This tutorial works on the substrate-binding protein of an ABC transporter from an Actinomycetota bacterium, possibly one domain of it. Such proteins typically capture a molecule outside the cell and hand it to the transporter. The binder is a nanobody, a single antibody domain that reaches its target mainly through three loops, CDR1, CDR2 and CDR3. Residues in both proteins are numbered sequentially along the chains shown, not by an antibody scheme.

Target sequence: MKAKIAAIVRTSRSRADGLSVYHELSPDFYSASTKSFVGKVYAALGLENIADAADSAGTGFPQLSAEYIVAAGPDLIVLADTVCCGQKPSTVASRPGWDRISAVRTGSIVRIHDSIASRWGPRLVSFFRAMSAALARL

Starting binder sequence: EVQLVESGGGQVETGGSLRLSCQASGSISRLSMLAWFRQRPGKEREFVATIYVRRGRKTYGSSVKGRFTISRDNAKSTVYLQMNSLKPEDTAVYYCYASRGGDESWGQGTQVTVSS

Here is the predicted structure of the unmutated complex.
């Protein structure tokens, strides 16, 4: 599993490097910074994690404001609140001001299963294949 | 790790202009995100503007859009914030921020005071 994710990272890095990502854990905008497991994989891809600037307490899971997310304008959105909380691309696009976000305009919204702690496994491999496909369209 | 030093802060009257500079210790062309944040009195730090280096895309906080412009000079390793039509609510400490893939740096901040 680890080797498969490393291969996806290697083949996708040139497309991902310098693009920005917002990882959504909940509809009240808890996120995963580079201090989290999934955030470290985003960093390996060279993605700019918008949660990092908001993680002064160093918890790995800062709460962002809607105003900041809209203004930062991430290139990718990852939804980890689909099962628990009914979030999907259409609900994101209908939030006030979110239609202006680059990821929303390009449809660059990827779902991850509502797993809080990700492990090296088939589900994580499938997620990063979906990320790779989304990055290819950018 | 890149070190960042802000300058250009000061006092200005409402309607005035200032240009902030942020000198980086290394090449800014290798970074991914260059940004300005500010902290107004009694408020939390808030986003002002960013350049995403690779694609050159600029974004702005809603309260400054149309008045502030972020730019850079790669040869001088410097990030700028041109602030026009300044208002008393723009009074804040302004911080330069830079990052690449989880490696981030903050400047020490520079005070901007807009008087009525």
């Amino acid at each position: 599993m680890k080797a498969k994710i490393a291969a996806i990272v290697r083949t996708s890095r040139s497309r991902a490097d310098g693009l920005s990502v917002y990882h959504e854990l909940s509809p009240d905008f808890y996120s995963a910074s580079t201090k989290s497991f999934v955030g470290k994989v985003y960093a390996a891809l060279g993605l700019e994690n918008i949660a990092d600037a908001a993680d002064s307490a160093g918890t790995g899971f800062p709460q962002l404001s809607a105003e900041y997310i809209v203004a930062a304008g991430p290139d990718l959105i990852v939804l980890a609140d689909t099962v628990c909380c009914g979030q999907k691309p259409s609900t994101v696009a209908s939030r006030p001001g979110w239609d202006r976000i680059s990821a929303v305009r390009t449809g660059s919204i990827v779902r991850i299963h509502d797993s809080i702690a990700s492990r090296w496994g088939p589900r994580l491999v499938s997620f990063f294949r979906a990320m790779s496909a989304a990055l290819a369209r950018l | 790790e890149v070190q960042l030093v802000e300058s250009g802060g000061g006092q200005v009257e409402t309607g005035g202009s200032l240009r902030l500079s942020c000198q980086a210790s290394g090449s800014i062309s290798r970074l991914s995100m260059l940004a300005w944040f500010r902290q107004r009195p009694g408020k939390e730090r808030e986003f002002v503007a960013t350049i995403y280096v690779r694609r050159g895309r600029k974004t702005y906080g809603s309260s400054v859009k149309g008045r502030f412009t972020i730019s850079r000079d790669n040869a001088k390793s410097t990030v700028y914030l041109q602030m026009n039509s300044l208002k008393p609510e723009d009074t804040a400490v302004y911080y330069c921020y830079a990052s690449r893939g989880g490696d981030e740096s903050w400047g020490q901040g520079t005070q901007v005071t807009v008087s009525s």

The site on the target mixes several kinds of surface. D17 and E48 offer negative charge in loops, with D52 on a helix nearby and D75 at another edge. A53, Y68 and A71 form a greasier patch on helices, while A72 and G73 present backbone groups that can hydrogen bond. In the starting design, the binder's framework residues F37, F47 and W106 cover the greasy patch, and its loops handle most of the polar surface. Every structure and every verdict below is a model's prediction, not a laboratory result, so whether any of these designs truly binds is unknown.

Problem: The first candidate has one swap, R57K. In CDR2, the binder's R57 hydrogen bonds to the backbone of the target's G73 and forms a salt bridge with D75. Lysine is also positively charged. Can it stand in?

Solution: The calculation strongly disfavors it, so the starting design remains the best design so far. Yet K57 keeps both the hydrogen bond and the salt bridge in the model. The listed contacts don't explain the size of the drop.

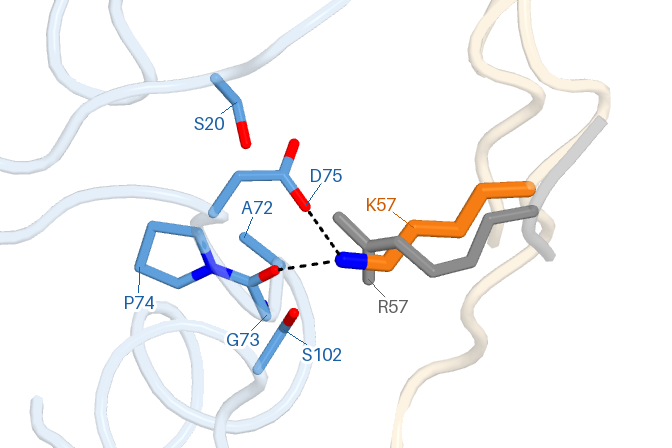
Close-up of R57K beside the target's G73, D75 and S102, with the old side chain gray, the new one orange and the target blue. Dashes in these pictures mark polar contacts in a single prediction; the text goes by what most predictions agree on, which may be fewer bonds.

Problem: The next candidate makes the swap S99G. S99, in CDR3, uses its side chain to hydrogen bond to the target's E48. What happens when that side chain is removed?

Solution: This is a far poorer predicted binder, and the swap is dropped. The model no longer settles on a trustworthy placement, so there are no new contacts to read. Glycine has no hydroxyl to offer E48, which probably contributes.

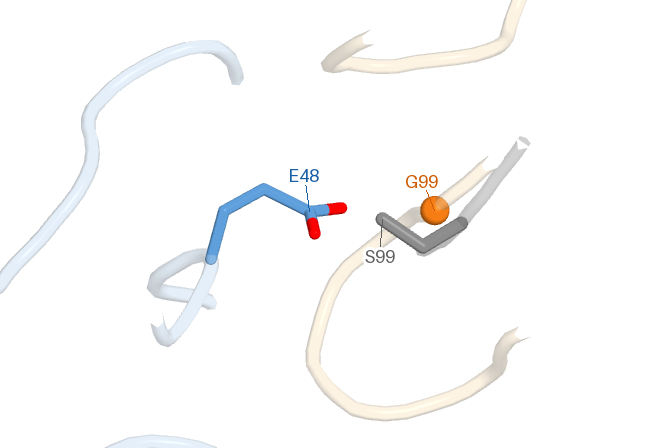
Close-up of S99G beside the target's E48.

Problem: Now three swaps arrive together: S32R, R100Y and E104H. In CDR1, S32 hydrogen bonds to the target's E48 and rests against it. In CDR3, R100 pairs with D17, sits near the like-charged R13, and hydrogen bonds to E48 through its own backbone. E104 only grazes D52 and A53. Does the trio help?

Solution: No, the candidate falls far behind the best design so far, which stays unchanged. The binding pose becomes unreliable. Losing R100's positive charge near D17 may hurt, but the three swaps can't be separated.

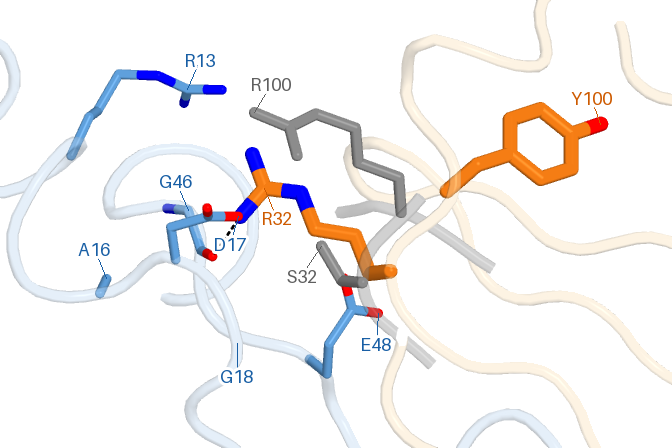
Close-up of S32R and R100Y beside the target's R13, D17 and E48.

Problem: Another trio follows: M33V, S99D and R100G. M33, in CDR1, lies against the target's E48. S99 hydrogen bonds to that same acid, and R100 makes the salt bridge with D17. Can the interface absorb all three changes?

Solution: The calculation disfavors this candidate by a wide margin, and nothing is carried forward. No dependable pose emerges. The set places an acid near E48 and removes a positive charge near D17; both changes look unfavorable on charge, though neither can be blamed alone.

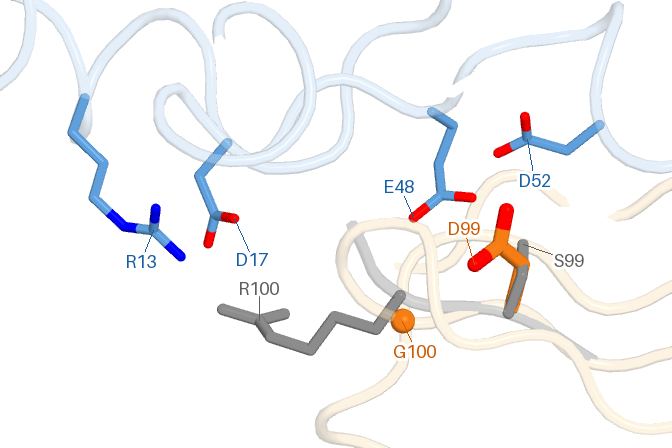
Close-up of S99D and R100G, laid onto the earlier design's pose, beside the target's D17, E48 and D52.

Problem: What if the surroundings of E48 become more positive? This candidate combines S32G, M33K and S99K. In the best design so far, S32 and S99 both hydrogen bond to the target's E48, and M33 lies against it.

Solution: It is a much poorer predicted binder, and the earlier design stands. The modelled placement is not reliable enough to show what the lysines do. Two of the swaps bring charge opposite to E48's, so simple charge matching does not predict this result.

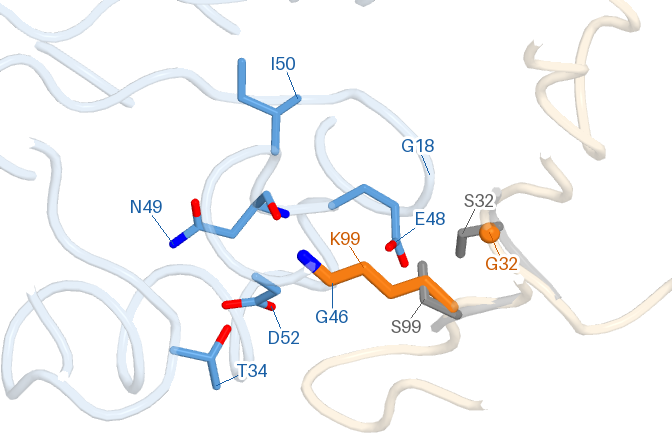
Close-up of S32G and S99K, laid onto the earlier design's pose, beside the target's E48, I50 and D52.

Problem: The question moves to CDR2 with a single swap, Y52I. Y52 rests on the target's S20, and its side chain hydrogen bonds to the backbone of A72. Would a purely greasy side chain do as well?

Solution: Far from it: the calculation strongly disfavors the swap, and Y52 stays. The model loses its firm docking position. Isoleucine has neither tyrosine's hydroxyl nor its aromatic ring, a likely reason for the loss.

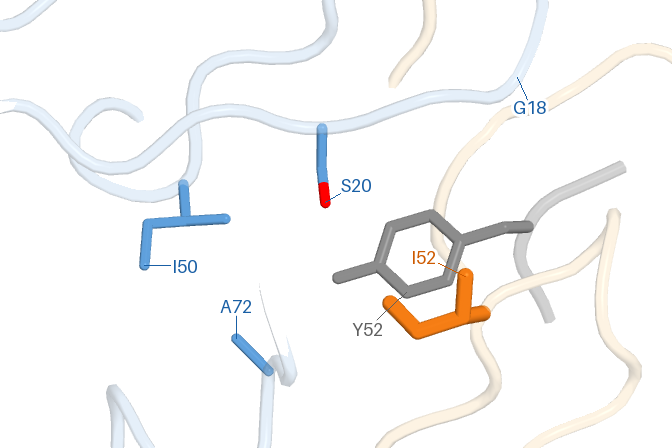
Close-up of Y52I beside the target's S20, I50 and A72.

Problem: Here Y52I returns with two companions, S32D and S99G. Y52 touches the target's S20 and A72, while S32 and S99 each hydrogen bond to E48. Can the companions rescue the swap in CDR2?

Solution: They do not. The candidate ranks far below the best design so far, which is kept, and its pose cannot be trusted. Y52I and S99G each fare badly alone, so the result is consistent with those losses; the share due to S32D is unknown.

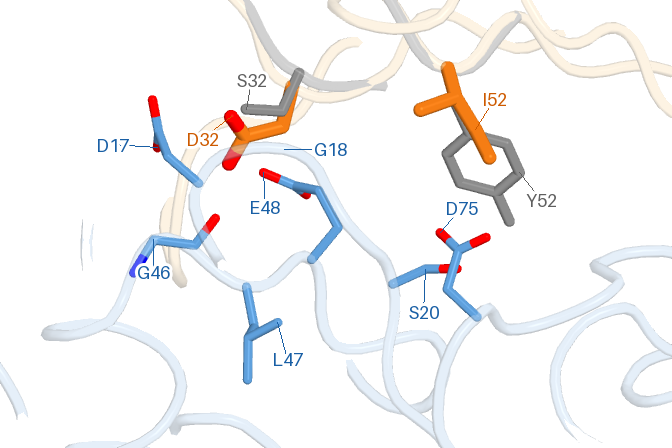
Close-up of Y52I and S32D, laid onto the earlier design's pose, beside the target's D17, S20 and E48.

Problem: One swap, R54L, tests a residue with a light touch. R54, in CDR2, only brushes the target's S14, D17 and G18. Is its charge dispensable?

Solution: Apparently not, since this is a far poorer predicted binder and R54 is retained. No convincing pose remains. Leucine cannot offer a positive charge to nearby D17, which may matter even where the original contact is slight.

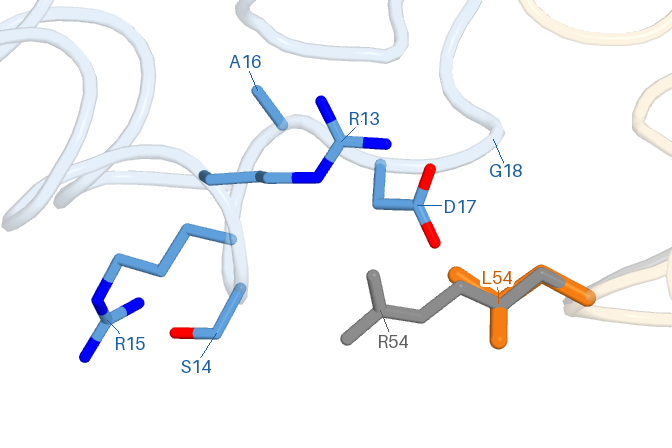
Close-up of R54L, laid onto the earlier design's pose, beside the target's S14, D17 and G18.

Problem: The next candidate takes S32T, Y52F and G101P. S32 bonds to the target's E48; Y52 rests on S20 and reaches the backbone of A72; G101, in CDR3, hydrogen bonds to E48 through its own backbone. Are these mild-looking changes tolerated?

Solution: The calculation turns sharply against the combination, and the best design so far does not change. The placement becomes uncertain. Phenylalanine keeps the ring but drops the hydroxyl, and proline has no backbone N–H to give; either could contribute, but the trial doesn't say which.

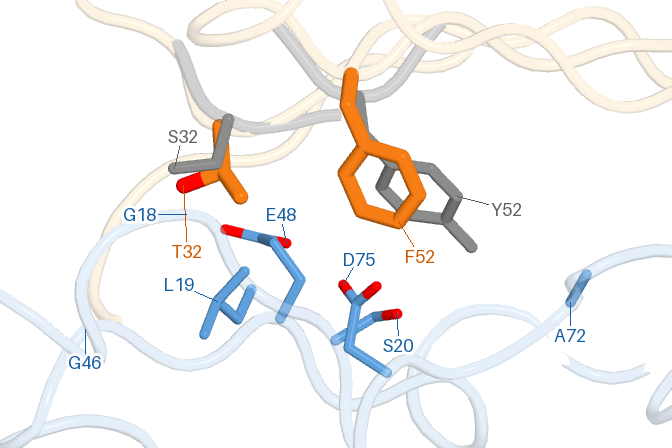
Close-up of S32T and Y52F, laid onto the earlier design's pose, beside the target's S20, E48 and A72.

Problem: M33G, Y52R and Y97L come as a set. M33 lies against the target's E48, Y52 touches S20 and A72, and Y97, in CDR3, covers A53. What happens when all three side chains change character?

Solution: The set produces a much poorer predicted binder and is rejected. The model finds no pose it can stand behind. Two aromatic rings disappear at once, which may weaken the packing, but no single swap is isolated.

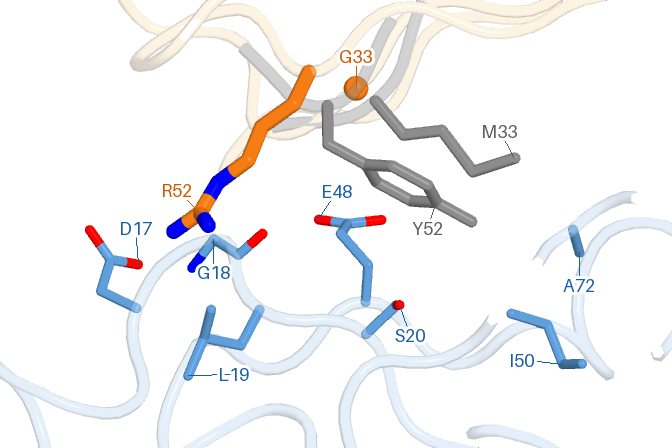
Close-up of M33G and Y52R, laid onto the earlier design's pose, beside the target's S20, E48 and A72.

Problem: This candidate joins S32G, R54K and G101A. S32 hydrogen bonds to the target's E48, R54 brushes S14, D17 and G18, and G101 uses its backbone to bond with E48. One swap removes a polar side chain, one keeps a positive charge, and one adds a methyl group. What is the net effect?

Solution: It is a far better predicted binder, and all three swaps enter the best design so far. G32 now only grazes G18 and E48. K54 hydrogen bonds to the backbone of S14 and D17 and lies against D17 and G18. A101 keeps its backbone bond to E48 and gains contact with A43 and G46. These new contacts plausibly outweigh the loss at position 32, though the credit belongs to the set.

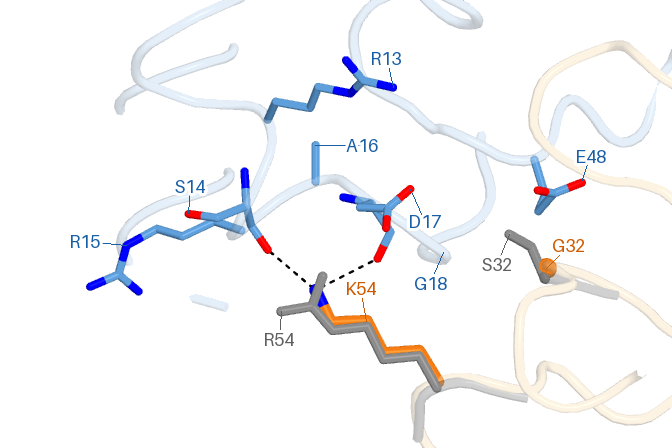
Close-up of S32G and R54K beside the target's S14, D17, G18 and E48.

Problem: From this updated design, a candidate changes three CDR2 residues: Y52N, K54H and R57Y. Y52 now rests on both S20 and A72 of the target and bonds to A72's backbone. K54 holds the D17 region, and R57 bonds to G73 and pairs with D75. Can new polar and aromatic groups take over?

Solution: The candidate is strongly disfavored by the calculation, and the three original residues stay. A reliable pose is lost. Replacing R57 with tyrosine removes the positive partner for D75, one possible cause among several.

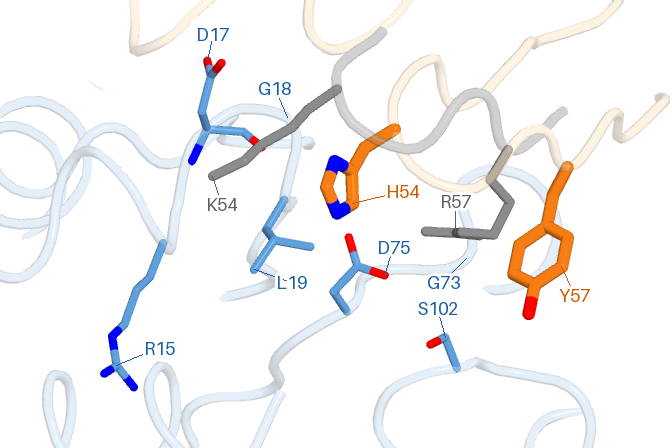
Close-up of K54H and R57Y beside the target's D17, G18, G73 and D75.

Problem: The swap D103R reverses a charge in CDR3. D103 has no steady contact with the target. Can a residue that touches nothing still matter?

Solution: The prediction says yes: this is a better binder by calculation, and R103 joins the best design so far. R103 makes no steady target contact either, so the contacts do not explain the gain.

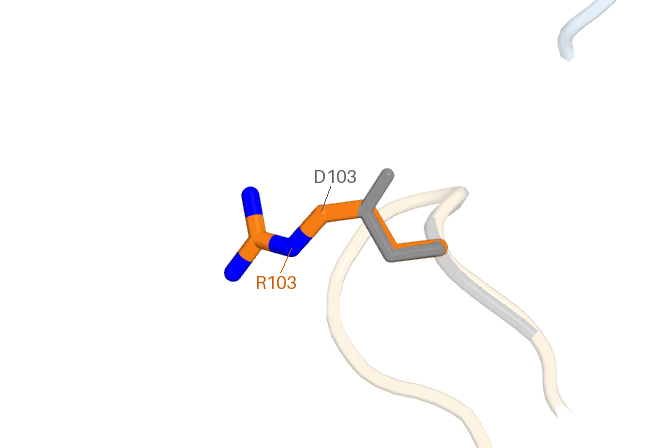
Close-up of D103R, where no target residue lies close enough to be drawn.

Problem: With G32 now in CDR1, grazing the target's G18 and E48, the next candidate tries G32R. Might a long, positive side chain make more of nearby E48?

Solution: It fares far worse, and G32 remains. The model can't place the binder with confidence. The opposite charge near E48 is evidently not enough; arginine's bulk may be the difficulty in this spot.

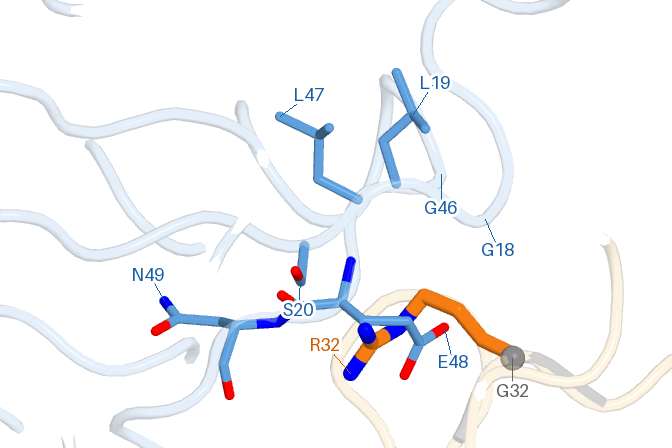
Close-up of G32R, laid onto the earlier design's pose, beside the target's G18, S20 and E48.

Problem: Y52T, R55M and S99N come together. Y52 contacts the target's S20 and A72, R55 lies along L19 from CDR2, and S99 hydrogen bonds to E48. Do these replacements preserve enough of the interface?

Solution: By prediction they do not. The candidate is a far poorer binder, and the best design so far is unchanged. Its pose is unreliable. Threonine keeps a hydroxyl but lacks tyrosine's broad ring, which could cost contact; the other swaps may matter too.

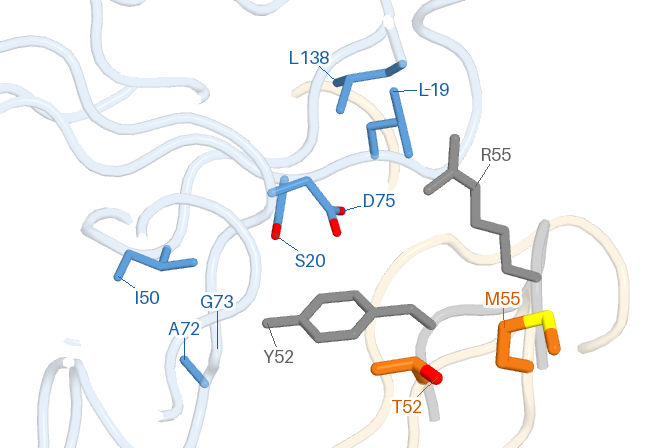
Close-up of Y52T and R55M beside the target's L19, S20, A72 and D75.

Problem: Another trio makes the swaps Y52S, R57M and S99Y. Y52 covers S20 and A72 on the target, R57 pairs with D75 and bonds to G73, and S99 bonds to E48. Can a tyrosine in CDR3 make up for the one leaving CDR2?

Solution: The calculation disfavors the exchange heavily, and none of it is kept. No stable docking answer appears. Methionine cannot pair with D75 as charged arginine does, a plausible part of the loss, but not an isolated one.

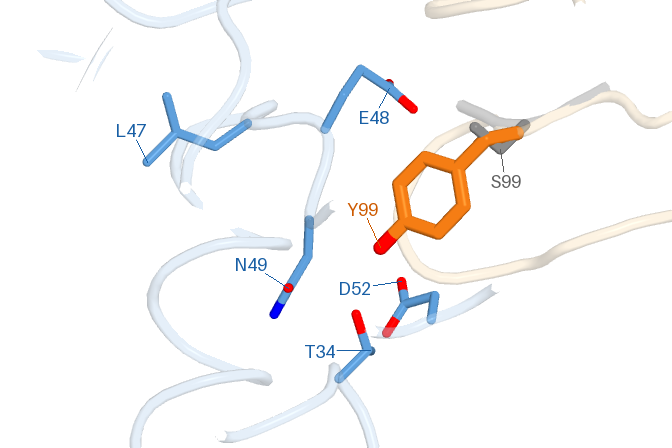
Close-up of S99Y, laid onto the earlier design's pose, beside the target's T34, E48 and D52.

Problem: S99D now stands alone. S99 still hydrogen bonds to the target's E48. Is an acid acceptable in its place?

Solution: No, this is a much poorer predicted binder, and S99 is kept. The model gives no dependable pose. Aspartate would bring negative charge close to E48, so repulsion is a reasonable inference.

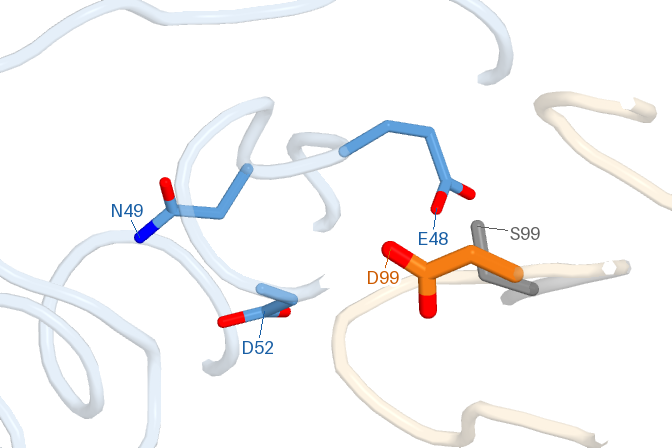
Close-up of S99D beside the target's E48, N49 and D52.

Problem: One more single swap, Y52K, exchanges an aromatic residue for a charged one. Y52 rests on the target's S20 and A72 and hydrogen bonds to A72's backbone. Could lysine find a partner in D75?

Solution: It does, yet the candidate ranks far below the best design so far and is set aside. K52 bonds to the backbone of A72 and G73 and forms a salt bridge with D75. The pose shifts, however: K54 loses its bond to D17's backbone and its contact with G18, and R57 loses its bond to G73. The new pairing probably doesn't repay those losses and the missing aromatic ring.

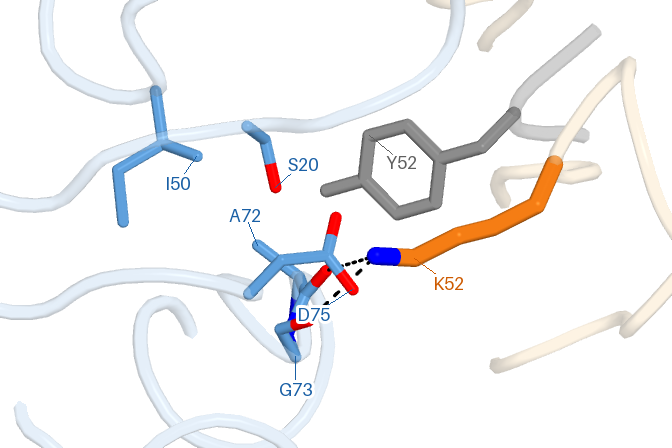
Close-up of Y52K beside the target's S20, A72, G73 and D75.

The overall best is therefore the design carrying S32G, R54K, G101A and D103R. It is a far better predicted binder than the starting design, with a confidently modelled interface.

Final binder sequence: EVQLVESGGGQVETGGSLRLSCQASGSISRLGMLAWFRQRPGKEREFVATIYVKRGRKTYGSSVKGRFTISRDNAKSTVYLQMNSLKPEDTAVYYCYASRAGRESWGQGTQVTVSS

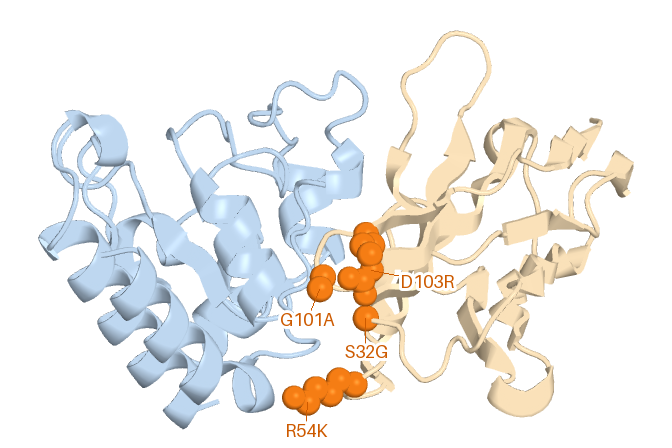
The whole final complex, with the target pale blue, the binder pale orange, and the side chains that differ from the start shown as orange spheres.

What does this target want from a binder? The predictions favor an aromatic, hydroxyl-bearing side chain at position 52, facing S20 and A72. Every replacement tried there loses, with isoleucine and lysine failing on their own. At 99, they favor small, polar serine beside E48: glycine and aspartate each fail alone, while lysine, asparagine and tyrosine fail only in company.

Positive charge suits two places. Arginine at 57 serves D75 and G73, and even lysine is disfavored there despite keeping the contacts. Lysine at 54 serves the D17 region in the best design, but it arrived with other swaps; leucine fails alone there. R100 also pairs with D17, and both of its replacements fail within sets.

Near E48 and G46, the best design has glycine at 32 and alanine at 101, though their separate contributions are unknown. Arginine at 32 is best avoided, as it fails alone. The gain from arginine at 103 is isolated but unexplained. F37, F47 and W106 cover the greasy patch around A53, Y68 and A71; they were never varied, so keeping them is caution, not a tested rule.

Above all, the predictions advise against adding acid beside E48, giving up the ring at 52, or judging a swap by one new salt bridge while ignoring the contacts it displaces.